An asparagine in a loop between two helices is the landmark of this site on an ANTAR domain-containing protein from Streptomyces. In the starting antibody Fv, loops from both the heavy chain (HC) and the light chain (LC) converge on it, while CDR-H2 lies against the helices nearby.

Target sequence: MMTTSRAQRPLPVDGRDDVVARLERENAQLRQAVDSHATVDQAIGVLVAVHRLEPAAGFEVLREVSQHTNTRLHTVAETVLSWAAGKDRLPPPVDQELKAAMKRRLDAGNGMDQPG

Starting Fv: VH: QVQLVESGGGVVRPGRSLRLSCAASGFTLKDYNMNWVRQAPGKGLEWVAYISRDGYVRYYRDSVKGRFTISRDDSKNTLYLQMNSLRTEDTAVYYCARSDADEDDDYYYPRYMGVWGLGTTVTVSS VL: DIVMTQSPLSLSVTPGEPASISCRSSQSLVRGNGNPHLDWYLQKPGHSPQLLIYLVSKLYSGVPDRFSGSGSGTEYTLKISRVEAEDVGVYYCMQSLDTPRTFGQGTKLEIK

Computed backbone of the complex, before any changes:
Amino acid sequence: MMTTSRAQRPLPVDGRDDVVARLERENAQLRQAVDSHATVDQAIGVLVAVHRLEPAAGFEVLREVSQHTNTRLHTVAETVLSWAAGKDRLPPPVDQELKAAMKRRLDAGNGMDQPG
Amino acid sequence: QVQLVESGGGVVRPGRSLRLSCAASGFTLKDYNMNWVRQAPGKGLEWVAYISRDGYVRYYRDSVKGRFTISRDDSKNTLYLQMNSLRTEDTAVYYCARSDADEDDDYYYPRYMGVWGLGTTVTVSS
Amino acid sequence: DIVMTQSPLSLSVTPGEPASISCRSSQSLVRGNGNPHLDWYLQKPGHSPQLLIYLVSKLYSGVPDRFSGSGSGTEYTLKISRVEAEDVGVYYCMQSLDTPRTFGQGTKLEIK
């Protein structure tokens, strides 16, 4: 059975095979989105647990690291998860940016945030 | 309809201060990173300042650092630029600009500015 | 600072003909595993800037597909396959990879 847009059934009397192919493509796209979100959510959980950040702050920390290293957010999240599992060290650029992003939020929580 | 409207521009002498406001309507400001961009008369575009949607990251071009402060009041849906110690070279039309929060399928945040305000004119002259 | 240099600075085009605008960065915009943050804006006479293209080649919503972008490294190009009267204005490239974010000096497009 094909899971993509290419149907190998006999030619249909109507357009139902085209609808099935479209829905299969949409389903695959939705599954990929769910998997990507799960990885990022797991990395947020690591940051929340380790550094006692609010979940929204954890997401913004990952975004900041992604932006400052020009590395896809999913890749940053995978790097954090590998580190948390004890599989790898954090690469120095990610480590440096992660610490800086967390410090900005922890200092603000202490009421000592001063704009530059 | 999504809109940004700047206000607070004017004519001032060097050394004085102005505060620009950027009122957002048709969307919730707190969801977006925001920018100020300026354009001197007859010149090109020049990025001035950036603030992240959670307010914790603020960047400035070197020529305004220490003099300008970007801020946001999400409860009023308004972005601000406090401009102190104004100089003649600060003369420009000032635009606020929204960085879209549209995320691609790998959470790669866009940094482009999709929504621009109408601009407010600041003239610094003796 | 990453300096963005546009060429030409002025362009006069017969309606229906193609146009091409180049943008060079003083450093590579390829970094990490992310896409280059190179955008193109149009400022029509008397108007605020409007986004045309982001991430080198992605067309912003509502922009006609006669606009296209390409490039890598330090060299980027905006192309208009057939110029129309409404395309008149100043075109800017911008990088948002580093702080400060920087624009090119602009390319004025006029109709012959």
């Amino acid at each position: 059975m094909m899971t993509t847009s290419r149907a190998q059934r006999p030619l249909p009397v109507d357009g139902r095979d085209d609808v099935v192919a479209r829905l299969e493509r949409e389903n695959a796209q939705l599954r990929q989105a769910v998997d990507s979100h799960a990885t990022v959510d797991q990395a947020i959980g690591v940051l929340v647990a380790v550094h006692r950040l609010e979940p929204a702050a954890g997401f913004e920390v990952l975004r900041e690291v992604s932006q400052h290293t020009n590395t896809r957010l999913h890749t940053v999240a995978e790097t954090v998860l590998s580190w948390a599992a004890g599989k790898d060290r954090l690469p120095p650029p990610v480590d440096q940016e992660l610490k800086a992003a967390m410090k900005r939020r922890l200092d603000a929580g202490n009421g000592m945030d001063q704009p530059g | 309809q999504v809109q940004l409207v700047e206000s607070g521009g004017g004519v001032v002498r060097p050394g004085r201060s102005l505060r620009l406001s950027c009122a957002a309507s048709g969307f919730t400001l707190k969801d977006y990173n925001m920018n100020w961009v300026r354009q001197a008369p007859g010149k090109g575009l020049e990025w001035v300042a950036y603030i992240s949607r959670d307010g914790y990251v603020r960047y400035y071009r070197d020529s305004v650092k220490g003099r300008f402060t970007i801020s946001r009041d999400d409860s009023k849906n308004t972005l601000y630029l406090q401009m102190n110690s104004l100089r003649t070279e600060d003369t420009a039309v000032y635009y606020c600009a929204r960085s879209d929060a549209d995320e691609d399928d790998d959470y790669y945040y866009p940094r482009y500015m999709g929504v621009w305000g109408l601009g407010t004119t600041v003239t610094v002259s003796s | 600072d990453i300096v963005m240099t546009q060429s030409p600075l002025s362009l006069s085009v017969t309606p229906g003909e193609p146009a091409s605008i180049s943008c060079r960065s003083s450093q590579s915009l390829v970094r990490g595993n992310g896409n280059p943050h190179l955008d193109w804006y149009l400022q029509k006479p008397g108007h605020s800037p409007q986004l045309l293209i982001y991430l080198v080649s992605k067309l912003y919503s509502g922009v006609p597909d006669r606009f296209s972008g390409s490039g890598s490294g330090t060299e980027y190009t905006l192309k208009i396959s057939r110029v129309e009267a409404e395309d008149v204005g100043v075109y800017y490239c911008m990088q948002s990879l580093d702080t400060p974010r920087t624009f090119g000096q602009g390319t004025k497009l006029e109709i012959k």

Every structure and effect here comes from a structure prediction model, with no binding measurements behind it. Numbering is sequential along each chain, and residues marked HC or LC belong to the antibody. Each mutant is made from and compared with the baseline, the best design so far.

## Mutant 1

HC Asn33Glu/LC Arg31Asn is predicted to bind worse. In the baseline, HC Asn33 grazes target Arg63, and LC Arg31 rests against target Asn70 while hydrogen-bonding to it through the backbone. The mutant cannot be placed reliably, so no new contacts explain the loss. The starting design stays.

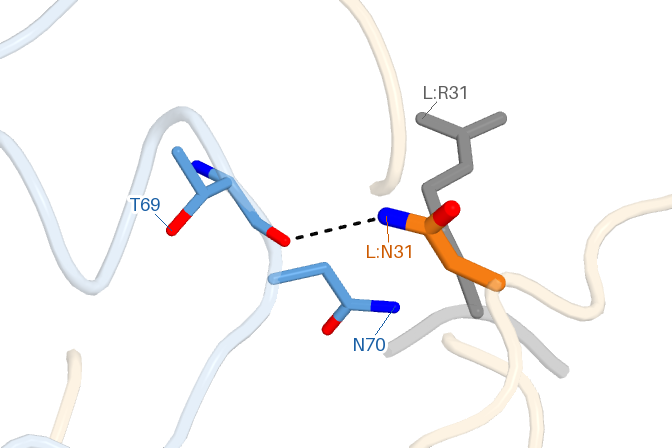
LC Arg31Asn, with the old side chain in gray, the new one in orange, and target Thr69 and Asn70 in blue. Throughout, dashed lines are the polar contacts of just the one model drawn; only those that persist from model to model count as bonds in the text.

## Mutant 2

The predicted effect of HC Val57Tyr/Tyr59His is negative, and the pair is dropped. HC Val57 normally sits against target Glu64, and HC Tyr59 hydrogen-bonds to target His68. A bulkier ring might crowd the first contact, or a shorter one miss the second, but the mutant's pose is too uncertain to tell.

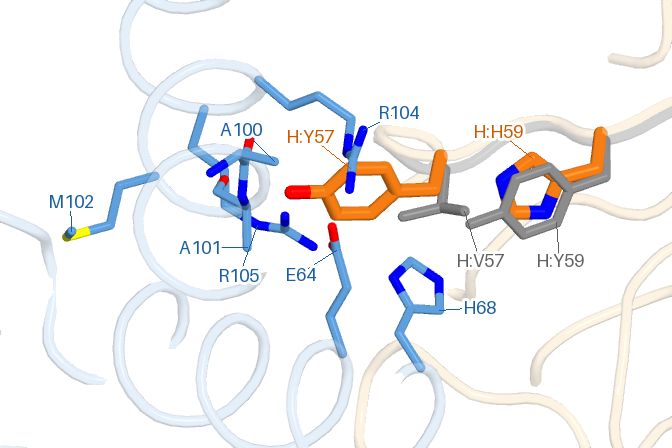
HC Val57Tyr/Tyr59His laid onto the earlier pose, near target Glu64, His68, Arg104 and Arg105.

## Mutant 3

HC Asn33Glu/Tyr109Pro/LC Asn35Asp is predicted to bind far better and becomes the baseline. Two marginal contacts turn into salt bridges: HC Glu33 with target Arg63, and LC Asp35 with target Arg72. These two residues also hydrogen-bond to target Gln67 and Asn70, respectively. Where HC Tyr109 lay against target Phe59 and Arg63, the compact proline meets Arg63, Ser66 and Gln67.

The pose shifts, giving HC Tyr107 a backbone-to-backbone hydrogen bond with target Leu73 and costing LC Asn33 its bonds to target Arg72 and Thr75. Charge pairing plausibly contributes, though no substitution is isolated. HC Glu33 also appears in mutant 1, so its company evidently matters.

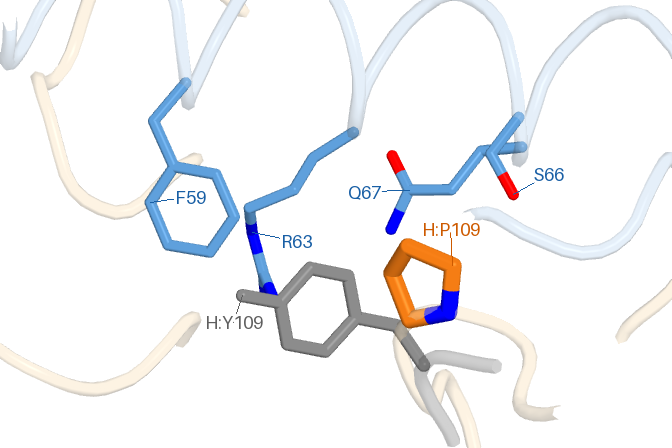
HC Tyr109Pro beside target Phe59, Arg63, Ser66 and Gln67.

## Mutant 4

HC Arg53Lys/Tyr56Arg/Arg111Pro is computed to be highly unfavorable and is discarded. In the baseline, HC Arg53 forms a salt bridge with target Glu60, HC Tyr56 leans on target Arg105 and Ala108, and HC Arg111 skims target Gln67 and His68. No dependable pose emerges. Repulsion near target Arg105 and a proline-distorted CDR-H3 are both possible causes.

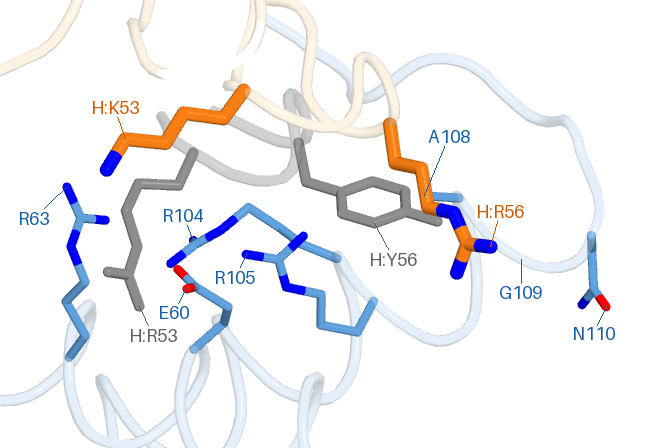
HC Arg53Lys/Tyr56Arg with target Glu60, Arg63, Arg105 and Ala108.

## Mutant 5

For HC Pro109His/Arg111Thr/LC His37Leu, the predicted effect is strongly negative, so the baseline holds. The mutant replaces the proline seated against target Arg63, Ser66 and Gln67, along with the lightly engaged HC Arg111. Leucine also cannot reproduce the hydrogen bond from LC His37 to target Asn70. With no trustworthy pose, the cause stays open.

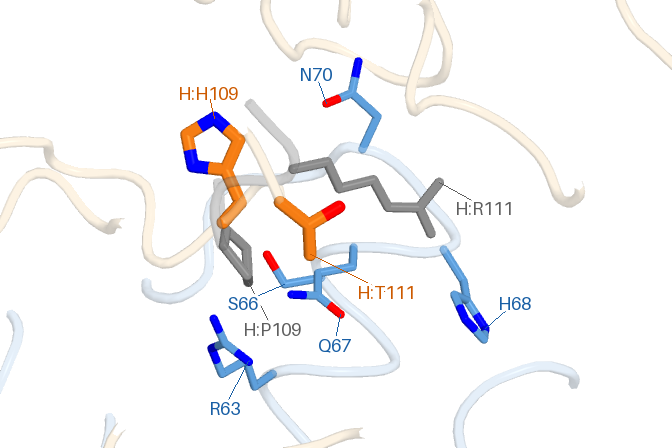
HC Pro109His/Arg111Thr near target Arg63, Ser66, Gln67, His68 and Asn70.

## Mutant 6

HC Asp105Tyr/LC Leu97Ile is predicted to be helpful, and both substitutions carry forward. HC Asp105 contacted only target Gln32. The tyrosine settles among target Ser36, His37, Val40, Phe59 and Leu73, and its backbone hydrogen-bonds with that of His74. LC Ile97 touches target Asn70 as the leucine did. An aromatic ring filling a partly hydrophobic pocket is the likelier explanation, although neither change is tested alone.

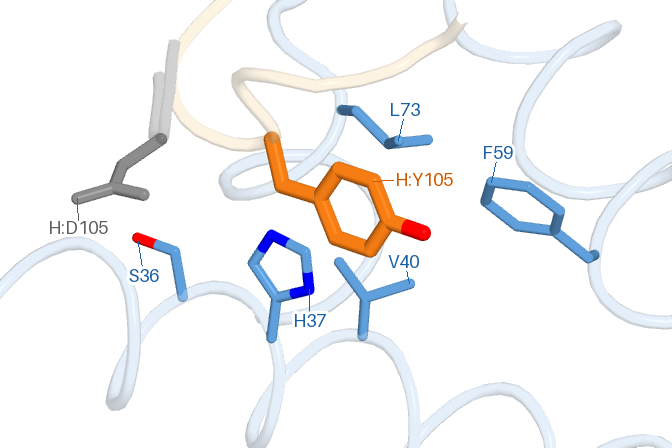
HC Asp105Tyr, with the old binder laid onto the new pose, among target Ser36, His37, Val40, Phe59 and Leu73.

## Mutant 7

HC Tyr56Phe/Arg111Phe is predicted to be harmful and is not kept. In a shifted pose, HC Phe56 retains contact with target Arg105 and Ala108 but loses Arg104 and Pro115. HC Phe111 still touches target Gln67, without the arginine's hydrogen bond to its backbone. Both changes remove polar groups, which may suit this polar surface poorly.

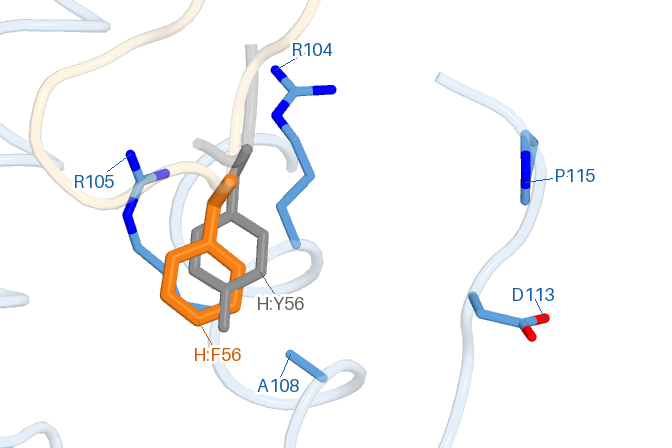
HC Tyr56Phe beside target Arg104, Arg105, Ala108 and Pro115.

## Mutant 8

With HC Arg111Leu/LC Arg31Ser, the Fv is predicted to bind much worse, and the baseline stands. The two arginines had engaged target Gln67 and Asn70, respectively, and the mutant has no credible placement. Every replacement of either has accompanied a loss, which suggests that they matter, though other substitutions are always present.

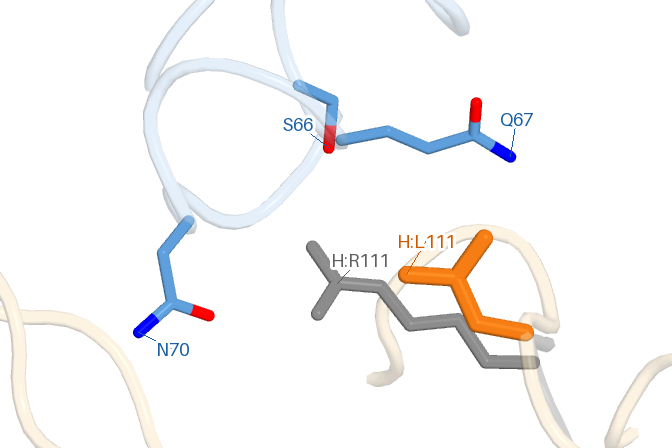
HC Arg111Leu near target Ser66, Gln67 and Asn70.

## Mutant 9

HC Gly55Glu/Asp106Asn is predicted to be harmless but no improvement, so it is not adopted. HC Gly55 only brushed target Pro115, and the glutamate finds no lasting partner. HC Asn106 stays against target Gln32, trading the aspartate's hydrogen bonds to Gln32 and Ser36 for one from its backbone to target Arg72. The charge here appears dispensable.

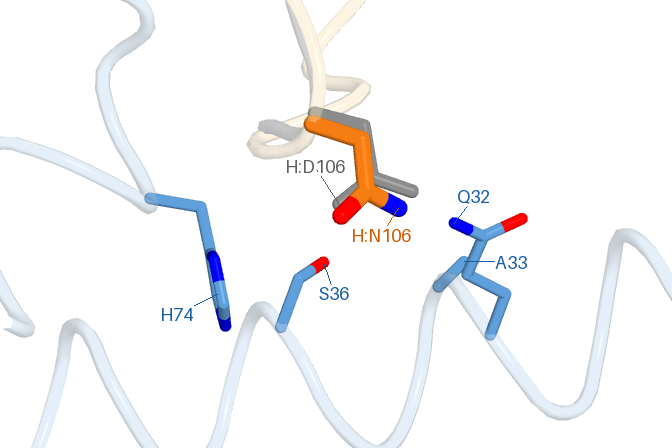
HC Asp106Asn with target Gln32, Ala33, Ser36 and His74.

## Mutant 10

The predicted effect of HC Tyr108Leu/LC Asp35Arg is large and negative, leaving the baseline in place. HC Leu108 keeps the tyrosine's contacts with target Asn70 and Thr71 but not Arg72. The charge reversal in the LC removes the salt bridge to that same arginine, and HC Asp102 loses its bridge to target Arg63. New contacts from LC Asn33 to the target loop apparently fail to compensate.

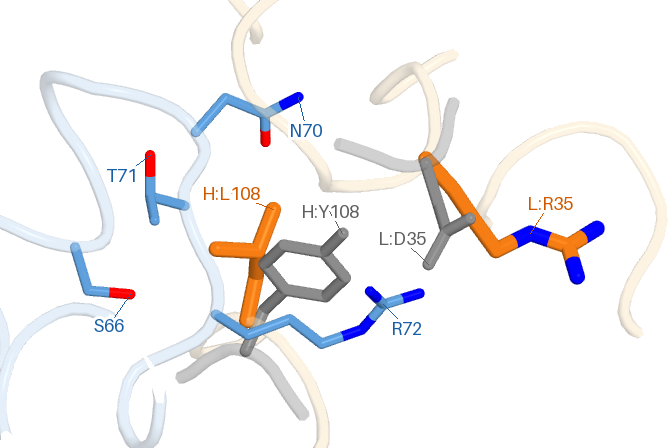
HC Tyr108Leu/LC Asp35Arg around target Asn70, Thr71 and Arg72.

## Mutant 11

HC Val57Arg/Tyr105Leu/Pro109Thr is computed to be very unfavorable and is set aside. HC Arg57 gains a salt bridge with target Glu64 but approaches the like-charged Arg105. HC Leu105 no longer reaches target Phe59 or Leu73, and HC Thr109 hydrogen-bonds to target Gln67 while losing Ser66. A less filled pocket or the added repulsion may outweigh the new polar bonds.

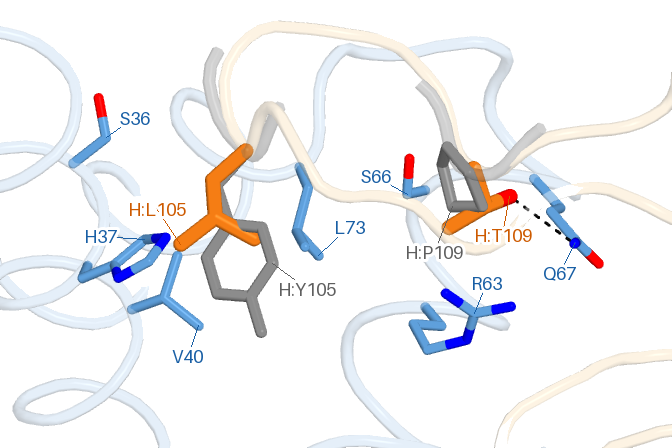
HC Tyr105Leu/Pro109Thr with target Ser36, His37, Val40, Arg63, Gln67 and Leu73.

## Mutant 12

HC Asp102Ile/LC Gly34Lys is predicted to bind far worse, and neither substitution is retained. HC Asp102 lay against target Phe59 and formed a salt bridge with Arg63, whereas isoleucine only grazes target Phe59 and Leu73. LC Lys34 makes no stable contact, and nearby LC Arg31 lets go of target Asn70. The lost charge pair may be responsible, or CDR-L1 may need its flexible glycine.

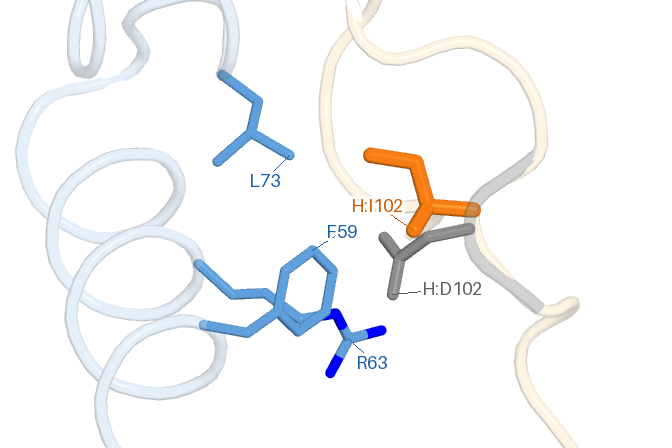
HC Asp102Ile beside target Phe59, Arg63 and Leu73.

## Mutant 13

HC Arg53Tyr/Tyr59His is computed to be unfavorable, so the baseline is unchanged. HC Tyr53 covers target Phe59, Glu60 and Arg63 as the arginine did, but cannot form the salt bridge with Glu60. HC His59 loses the hydrogen bond to target His68. This histidine also appears in mutant 2, consistent with a need for tyrosine's reach.

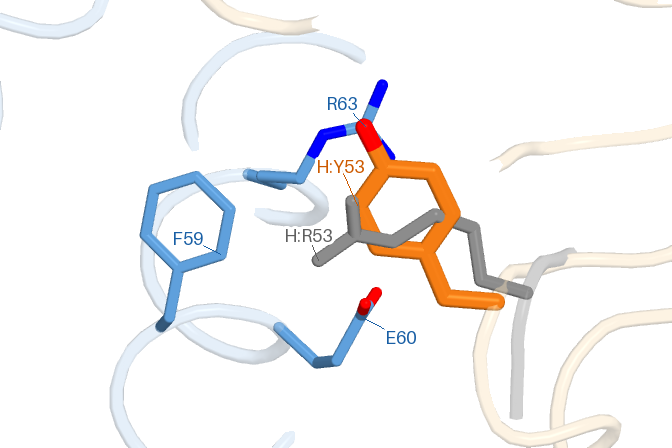
HC Arg53Tyr against target Phe59, Glu60 and Arg63.

## Mutant 14

For HC Ser52Asn/LC Pro100Gln, the predicted effect is positive, and the mutant becomes the baseline. Neither original residue has a persistent target contact. HC Asn52 just reaches target Glu60, Glu64 and Arg105, while LC Gln100 remains unengaged. The contacts do not explain the gain.

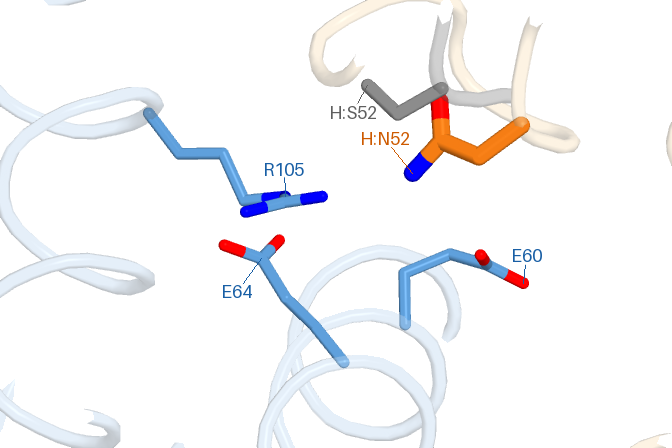
HC Ser52Asn near target Glu60, Glu64 and Arg105.

## Mutant 15

HC Tyr50Asn/Asp102Gln/LC His37Ser is predicted to be very harmful and is rejected. None of the new residues holds a target contact. Gone are the light touch of HC Tyr50 on target Gln67, the salt bridge from HC Asp102 to target Arg63, and the hydrogen bond from LC His37 to target Asn70. The pose shifts and HC Tyr105 loses part of its hold on the pocket, suggesting that the damage spreads.

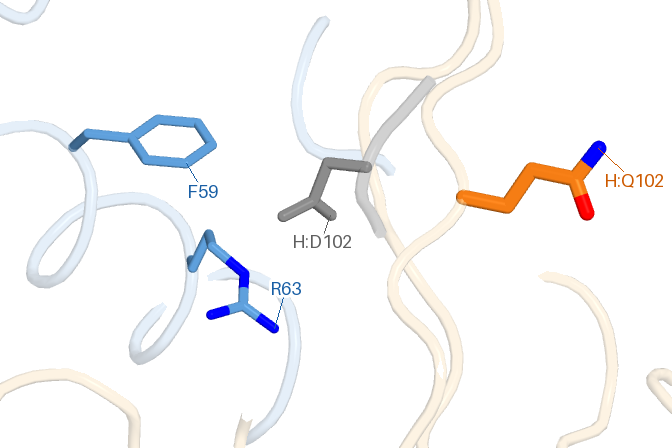
HC Asp102Gln with target Phe59 and Arg63.

## The resulting design

The overall best is mutant 14, which carries HC Asn33Glu/Ser52Asn/Asp105Tyr/Tyr109Pro and LC Asn35Asp/Leu97Ile/Pro100Gln. It is predicted to bind far better than the start, with moderate confidence in the modelled interface.

Final Fv: VH: QVQLVESGGGVVRPGRSLRLSCAASGFTLKDYEMNWVRQAPGKGLEWVAYINRDGYVRYYRDSVKGRFTISRDDSKNTLYLQMNSLRTEDTAVYYCARSDADEDYDYYPPRYMGVWGLGTTVTVSS VL: DIVMTQSPLSLSVTPGEPASISCRSSQSLVRGNGDPHLDWYLQKPGHSPQLLIYLVSKLYSGVPDRFSGSGSGTEYTLKISRVEAEDVGVYYCMQSIDTQRTFGQGTKLEIK

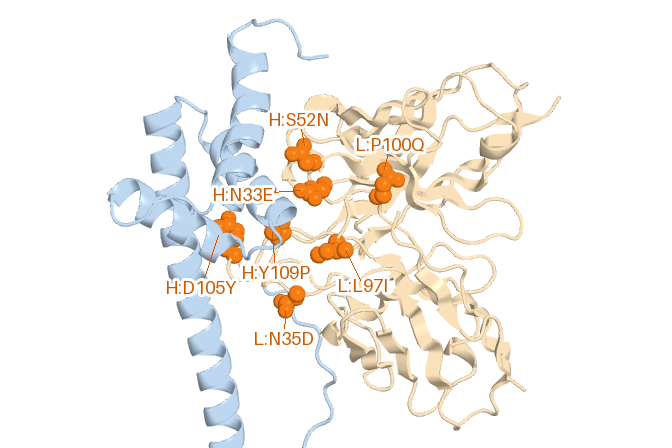
The whole final complex, with the target in pale blue, the binder in pale orange, and side chains that differ from the start as orange spheres.

## What the target wants

The predictions favor acidic side chains facing the target's arginines: HC Glu33 and Asp102 at target Arg63, and LC Asp35 at target Arg72. HC Arg53 and Asp54 extend the charge pairing to target Glu60 and Arg105.

In CDR-H3, they favor a large aromatic at HC 105 that reaches target Phe59 and Leu73, a tyrosine at HC 108 along the target loop, and a compact proline at HC 109. Hydrogen bonds complete the interface, from HC Tyr59 to target His68, from HC Arg111 to the target Gln67 backbone, and from LC Arg31, Asp35 and His37 to target Asn70.

The predictions disfavor mutants that neutralize HC Asp102, reverse the charge of LC Asp35, shrink the interface tyrosines, or replace HC Arg53, HC Arg111, LC Arg31 or LC His37. Because every mutant combines substitutions, each preference at a single position remains an inference.